Engineer: The target is the ribosomal subunit interface protein from Bacteroidia: MEIRVQSVKFNADQKLLDFIDKKVNKLSRFFDDVIRTEVILSLLPDVDNKNVKIKVMIPGNDLVVEKNASTFEDAVVDCVAVLKDQLVRTKEKRGDVRKKMPVDELIG

The starting nanobody, numbered sequentially, is: DVQLVESGGGLVQPGGSLRLSCAASGFTFSLYAMGWFRQAPGKEREFIGAILPTGTTAYYAVSEKGRFTISRDNSKNTLYLQMNSLRPEDTAVYYCAASDDGSLEAEQPGEYAYWGQGTLVTVSS

Predicted complex (target, then binder):
């Protein structure tokens, strides 16, 4: 999955980028044809001012979630939880849900 | 002896596309974050973006408007920069860079230990 990250008016460090990579890549487990995922990190003037906007581009639709938290990491987790549910629902509506596991369905 | 060698630069018309390559040797490429920078005549070196060792996540300068895509092929020890919708303002020498550890601020040139010699991109009609 291609993930693009940008930060507005601050520099994201590699530790934050590694966290985003780890958490956001899990979304590919729930939808096969993700074209691209875009992550925008911003600082807002308010309390809990770490803003994260995640856009998941799939064929025929874009899914967009935006969350604020006291840390970017918490906001990313919140966004991913919502996007997971949206991707699962979208896949089920399109009839892509399979009853049988793939040939490599052994545990792991 | 670490080496980074950029290639793929040249003359291209406005609106055109170009793919730059950076061949890496002398280190375990798959362990390093890699960056692209450029330097136009009379200007300071400008950050374009960086890509994590896994190759799935890239971080771009906020000024980047989606025309450029960074990718890597760890099996070929090669970093790429795909540039679309090129403009005269994109005329610069383009450099690839590698960090020497995983604890760096991605936009800062001083956080990269290894640099290529650069490849010239000229966007002109």
């Amino acid at each position: 999955m291609e993930i693009r990250v940008q930060s507005v008016k601050f520099n994201a460090d590699q530790k934050l980028l590694d966290f985003i990579d780890k958490k956001v890549n899990k979304l590919s487990r729930f939808f096969d044809d993700v074209i691209r995922t875009e992550v925008i990190l911003s600082l807002l003037p308010d309390v809990d001012n770490k803003n994260v906007k995640i856009k998941v581009m799939i064929p025929g639709n874009d899914l967009v979630v935006e969350k604020n938290a006291s840390t970017f990491e918490d906001a990313v987790v919140d966004c991913v939880a919502v996007l997971k549910d949206q991707l699962v629902r979208t896949k089920e509506k399109r009839g892509d849900v399979r009853k049988k596991m793939p040939v490599d369905e052994l545990i792991g | 002896d670490v080496q980074l060698v950029e290639s793929g630069g040249g003359l291209v018309q406005p609106g055109g596309s170009l793919r730059l390559s950076c061949a890496a040797s002398g280190f375990t490429f798959s362990l390093y974050a890699m960056g692209w920078f450029r330097q136009a005549p009379g200007k300071e070196r400008e950050f374009i973006g960086a890509i994590l060792p896994t190759g799935t996540t890239a971080y771009y300068a906020v000024s980047e408007k989606g025309r450029f895509t960074i990718s890597r092929d760890n099996s070929k020890n090669t970093l790429y920069l795909q540039m679309n919708s090129l403009r005269p303002e994109d005329t610069a020498v383009y450099y690839c860079a590698a960090s020497d550890d995983g604890s760096l601020e991605a936009e800062q040139p001083g956080e990269y230990a290894y640099w290529g010699q650069g490849t010239l991109v000229t966007v002109s009609s």

Analyst: All structures and binding changes here are computational predictions, not experimental observations.

Engineer: What does T56L do in the binder's CDR2?

Analyst: The modelled interaction gets much weaker. Thr56 pairs its backbone with target Ile3 and hydrogen bonds to target Asp21 and Asn25. The mutant cannot be placed reliably, so I can only infer that leucine suits those polar neighbours poorly.

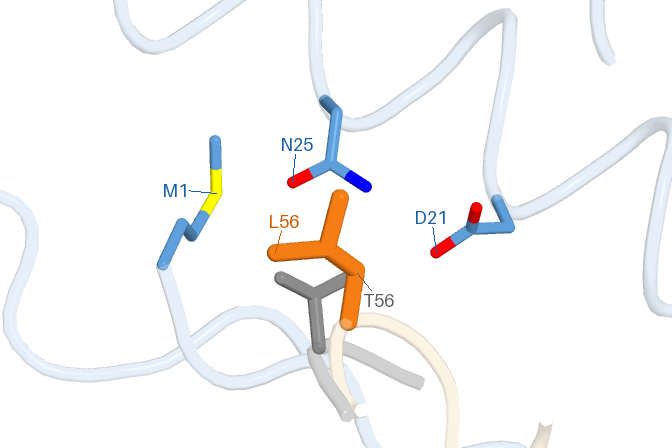
T56L overlaid on the earlier pose near target Met1, Asp21 and Asn25, with the old side chain gray, the new one orange and target residues blue. Throughout, dashed lines are the polar contacts of just the one model drawn; the text goes by what most predictions agree on, which may be fewer bonds.

Engineer: And T56R at the same position?

Analyst: Predicted affinity increases sharply, and this becomes the working design. Arg56 keeps the backbone bond to target Ile3, rests against Asn25 and forms a salt bridge with Asp21. That charge pairing probably helps, though binder Leu104 also gains contacts with target Gln14 and Leu17.

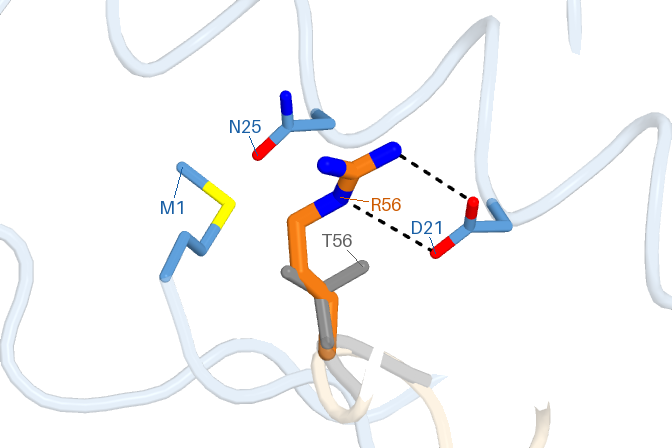
T56R beside target Met1, Asp21 and Asn25.

Engineer: With Arg56 in place, how does A58D+L104Y fare?

Analyst: It is strongly disfavored by the calculation. Binder Ala58 makes backbone bonds to target Ile3 and Val5, while Leu104 in CDR3 lies against target Gln14 and Leu17. No dependable binding mode emerges, and the added charge cannot be judged separately from the bulkier ring.

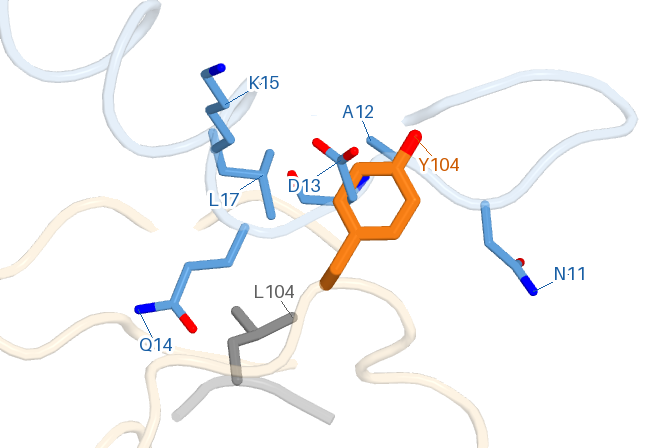
L104Y overlaid on the earlier pose, with target Asn11 through Lys15 and Leu17.

Engineer: What about L104Q alone?

Analyst: The modelled interface deteriorates. Glutamine only grazes target Ala12, Asp13 and Gln14, giving up leucine's packing and its backbone hydrogen bond to Gln14. Binder Tyr60 also loses its bond to target Arg4. A polar amide is probably a poorer partner for target Leu17.

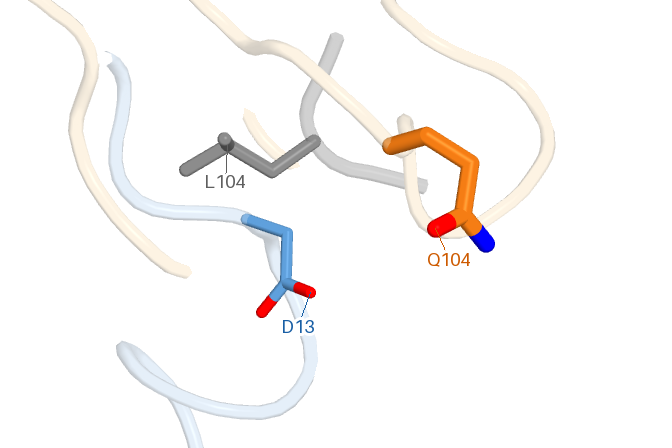
L104Q near target Asp13, with the old binder overlaid on the new pose.

Engineer: Back in CDR2, what happens with L52V?

Analyst: Predicted affinity decreases steeply. Binder Leu52 sits against Leu17 and Asp21 on the target helix. Valine is also hydrophobic but may be too short to reach them, although there is no trustworthy mutant structure to confirm that.

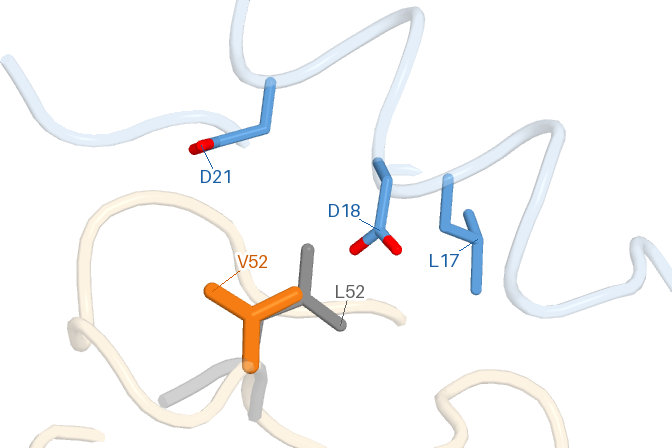
L52V overlaid on the earlier pose beside target Leu17, Asp18 and Asp21.

Engineer: How does Y59I, also in CDR2, compare?

Analyst: Predicted affinity is essentially unchanged, so the working design keeps Tyr59. Tyrosine contacts target Val5, Gln6, Ser7, Ala12 and Leu17, hydrogen bonding to Ser7 and the Ala12 backbone. Isoleucine retains only the Val5 and Leu17 contacts, which may be the ones that matter most. Rearrangements could also compensate: binder Leu104 loses its packing, but Leu52 reaches target Gln14 and Glu105 reaches target Asn11.

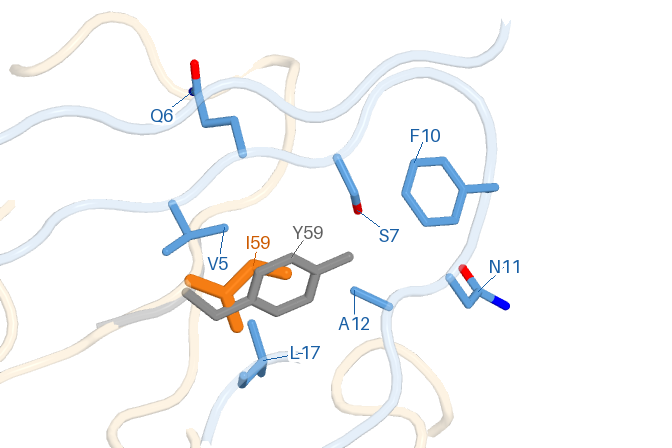
Y59I among target Val5, Gln6, Ser7, Ala12 and Leu17.

Engineer: R56K keeps the positive charge. What is the result?

Analyst: The modelled interaction gets weaker. Lysine preserves the contacts with target Ile3 and Asn25 but makes no salt bridge to Asp21. Binder Val62 and Leu104 also lose their packing against target Val8 and Leu17, respectively. Charge alone seems insufficient, and arginine's longer reach and broad guanidinium group may be what engages the aspartate.

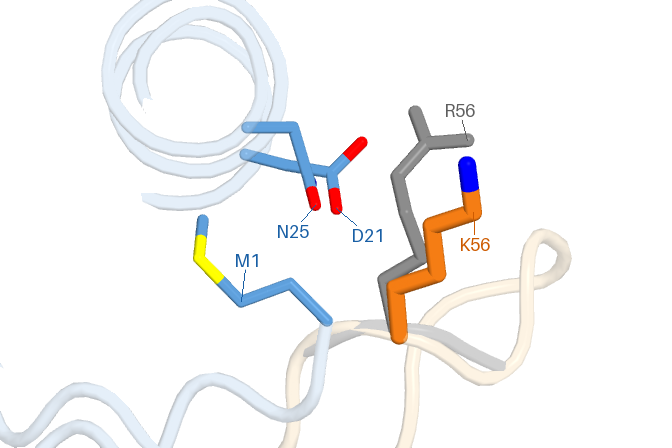
R56K beside target Met1, Asp21 and Asn25.

Engineer: What does L52I+S103N do, spanning CDR2 and CDR3?

Analyst: The modelled interface deteriorates badly. Ile52 still meets target Asp21 but no longer Leu17, and binder position 103 trades a faint contact with target Gln14 for faint ones with Asp13 and Lys15. The binder shifts, and its losses include the Thr54 hydrogen bond to target Asp21. Isoleucine's branching near the backbone may fit poorly, but the pair leaves the cause unresolved.

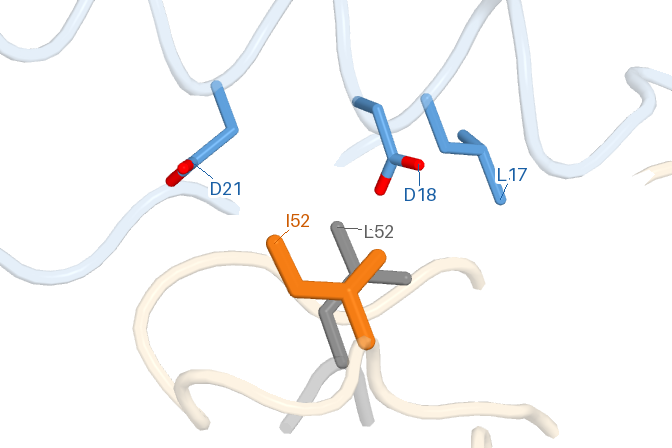
L52I beside target Leu17, Asp18 and Asp21.

Engineer: And Y59T+L104W?

Analyst: Predicted affinity decreases greatly. Thr59 contacts target Val5 and Leu17 and bonds to the Val5 backbone, but lacks tyrosine's bonds to Ser7 and Ala12. Trp104 covers target Gln14 and Leu17, as leucine does, while binder Tyr60 loses its bond to target Arg4. Since Y59I gives up the same tyrosine bonds at no clear cost, their loss alone is an unlikely explanation.

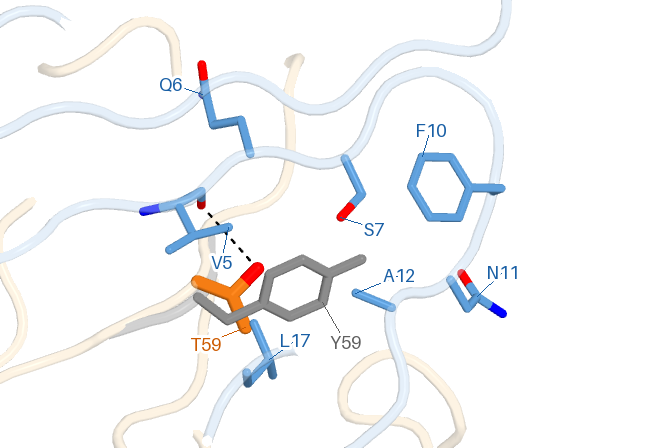
Y59T among target Val5, Gln6, Ser7, Ala12 and Leu17.

Engineer: What does the calculation make of L52Q?

Analyst: It is heavily disfavored. The mutant's placement is uncertain, so its contacts are too. Glutamine puts a polar amide where leucine meets target Leu17, plausibly spoiling a hydrophobic contact.

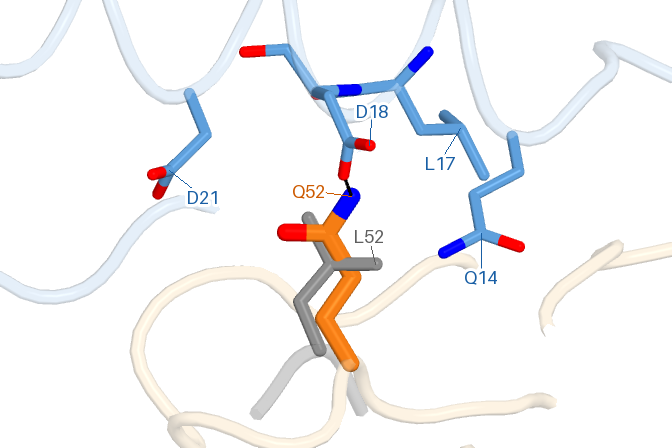
L52Q near target Gln14, Leu17, Asp18 and Asp21.

Engineer: L52R puts a positive charge near target Asp21. How does that go?

Analyst: The modelled interaction gets far weaker, and no reliable arrangement of the complex emerges. Binder Arg56 already pairs with that aspartate, so another arginine may crowd the site while sacrificing leucine's fit against target Leu17.

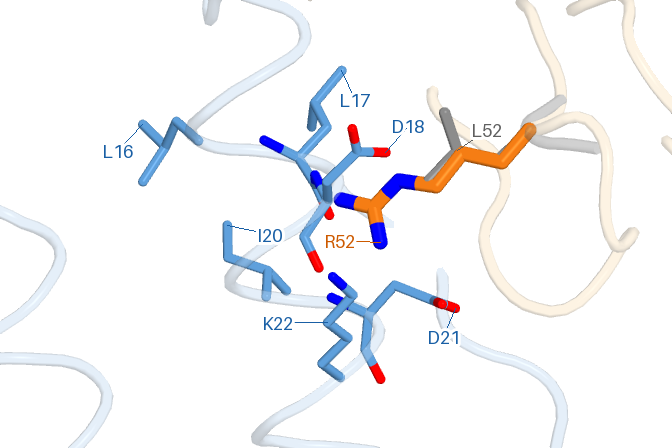
L52R overlaid on the earlier pose, with target Leu17, Asp18, Asp21 and their neighbours.

Engineer: In CDR3, what comes of E105G+A106P?

Analyst: The modelled interface improves, and both substitutions join Arg56 in the working design. Glu105 has no persistent target contact, and Ala106 only brushes target Ala12. In the mutant, Gly105 brushes that alanine and Pro106 settles against target Leu17, although binder Leu104 lets go of target Gln14, and Val62 of target Val8. Glycine may allow a turn that presents proline's nonpolar ring, but neither substitution is assessed alone.

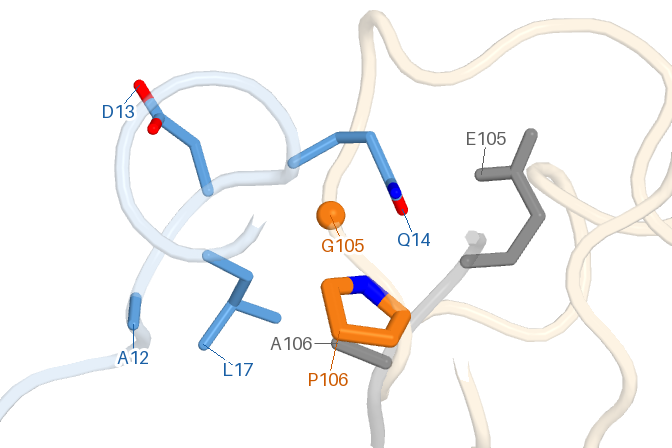
E105G+A106P near target Ala12, Asp13, Gln14 and Leu17.

Engineer: D100R reverses a charge in the same loop. What follows?

Analyst: Predicted affinity increases, so Arg100 is carried forward too. Neither aspartate nor arginine holds a lasting contact with the target here, so the contacts do not explain the gain. Longer-range electrostatics or a change in loop shape are possibilities.

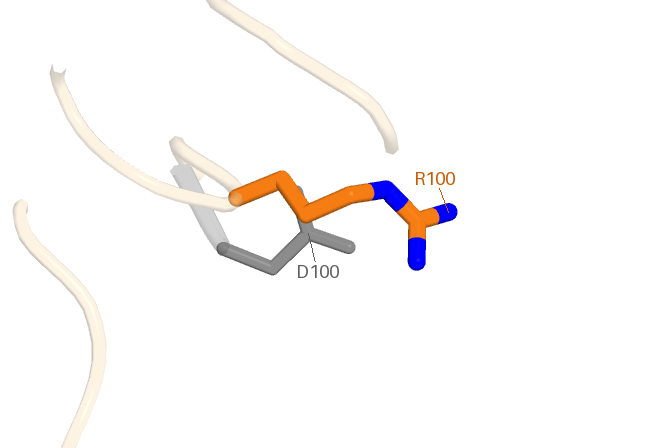
D100R, with no target residue close enough to be drawn.

Engineer: How about A58K on that working design?

Analyst: The calculation disfavors it by a wide margin. Lys58 keeps the backbone bonds to target Ile3 and Val5 and adds a salt bridge to Glu2. However, binder Tyr60 and the Phe68 backbone both lose hydrogen bonds to target Arg4. The new charge may disturb that nearby arginine, costing more than the salt bridge returns.

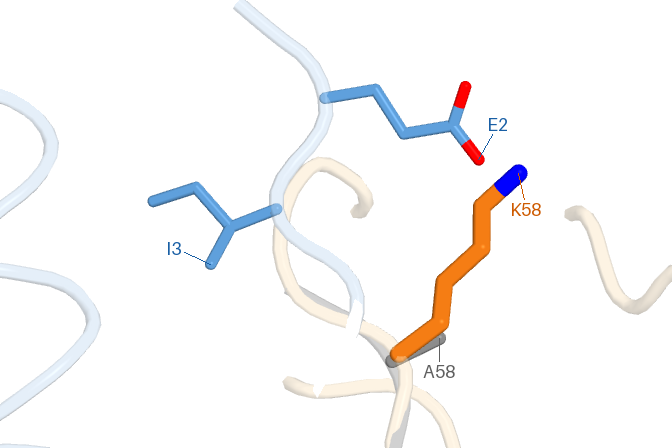
A58K beside target Glu2 and Ile3.

Engineer: What is the effect of L52G+T54S?

Analyst: The modelled interaction gets much weaker. Leu52's packing against the target helix and Thr54's bond to target Asp21 both disappear, and neither smaller residue makes a stable contact. Binder Ala61 and Glu64 lose their backbone bonds to target Gln6, and Pro106 leaves target Leu17. New packing by binder Ser103 and Leu104 apparently cannot compensate.

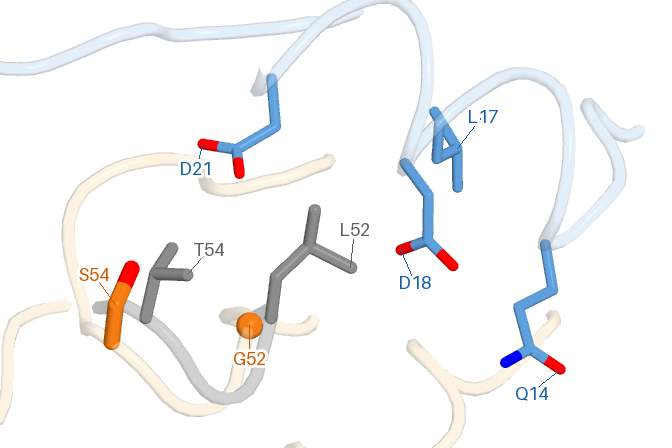
L52G+T54S near target Gln14, Leu17, Asp18 and Asp21.

Engineer: And L52T by itself?

Analyst: Predicted affinity decreases sharply. Threonine loses target Leu17 and only skims Asp21. Binder Thr54 no longer bonds to that aspartate, nor do Ala61 and Glu64 to target Gln6, though binder Leu104 gains packing against target Leu17. These wider losses suggest that leucine's size and shape help seat the surrounding interface.

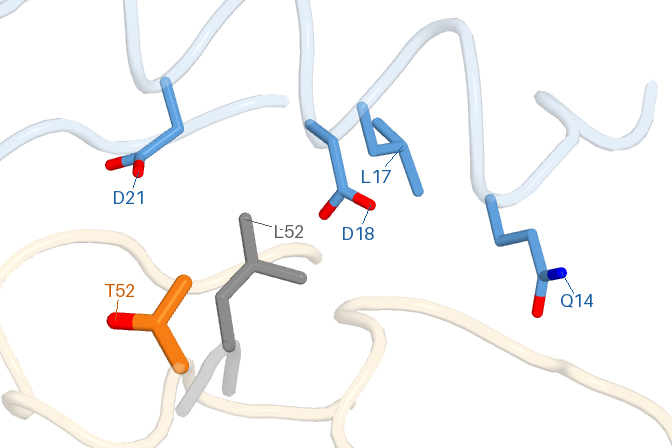
L52T near target Gln14, Leu17, Asp18 and Asp21.

Engineer: Which design comes out best overall?

Analyst: The one carrying T56R+D100R+E105G+A106P. Its predicted affinity is far higher than the starting nanobody's, and its interface is modelled with confidence. Its sequence is: DVQLVESGGGLVQPGGSLRLSCAASGFTFSLYAMGWFRQAPGKEREFIGAILPTGRTAYYAVSEKGRFTISRDNSKNTLYLQMNSLRPEDTAVYYCAASRDGSLGPEQPGEYAYWGQGTLVTVSS

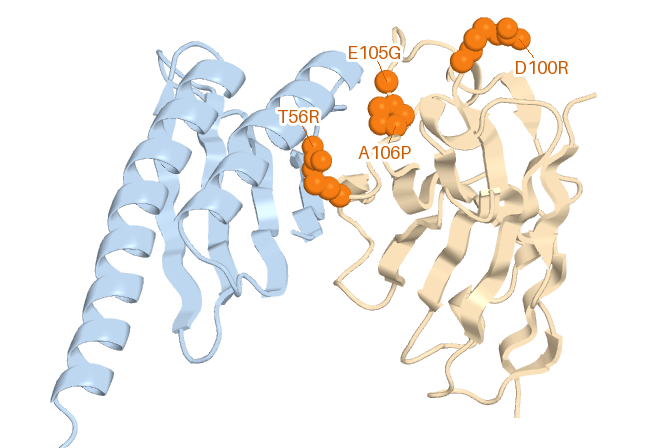
The whole final complex, with the target pale blue, the binder pale orange and the side chains that differ from the start as orange spheres.

Engineer: So what does this target want from a binder?

Analyst: The predictions favor a binder that pairs with the target's first strand while covering the neighbouring helix. Binder positions 56, 58 and 60 make backbone bonds to target Ile3 and Val5, and framework residues hold target Arg4 and Gln6. At target Asp21, the favored arrangement is a salt bridge from binder Arg56, alongside hydrogen bonds from Thr54 and Thr57.

Around target Leu17, the predictions favor closely fitting nonpolar side chains. That means leucine at binder position 52, tyrosine or isoleucine at 59, leucine over glutamine at 104, and Pro106 together with Gly105. Arginine is also preferred to aspartate at binder position 100, without direct contact.

They argue against shorter, polar or charged replacements for binder Leu52, against leucine or lysine at 56, and against replacing the small Ala58 with lysine, whose new salt bridge comes with the loss of existing bonds to target Arg4.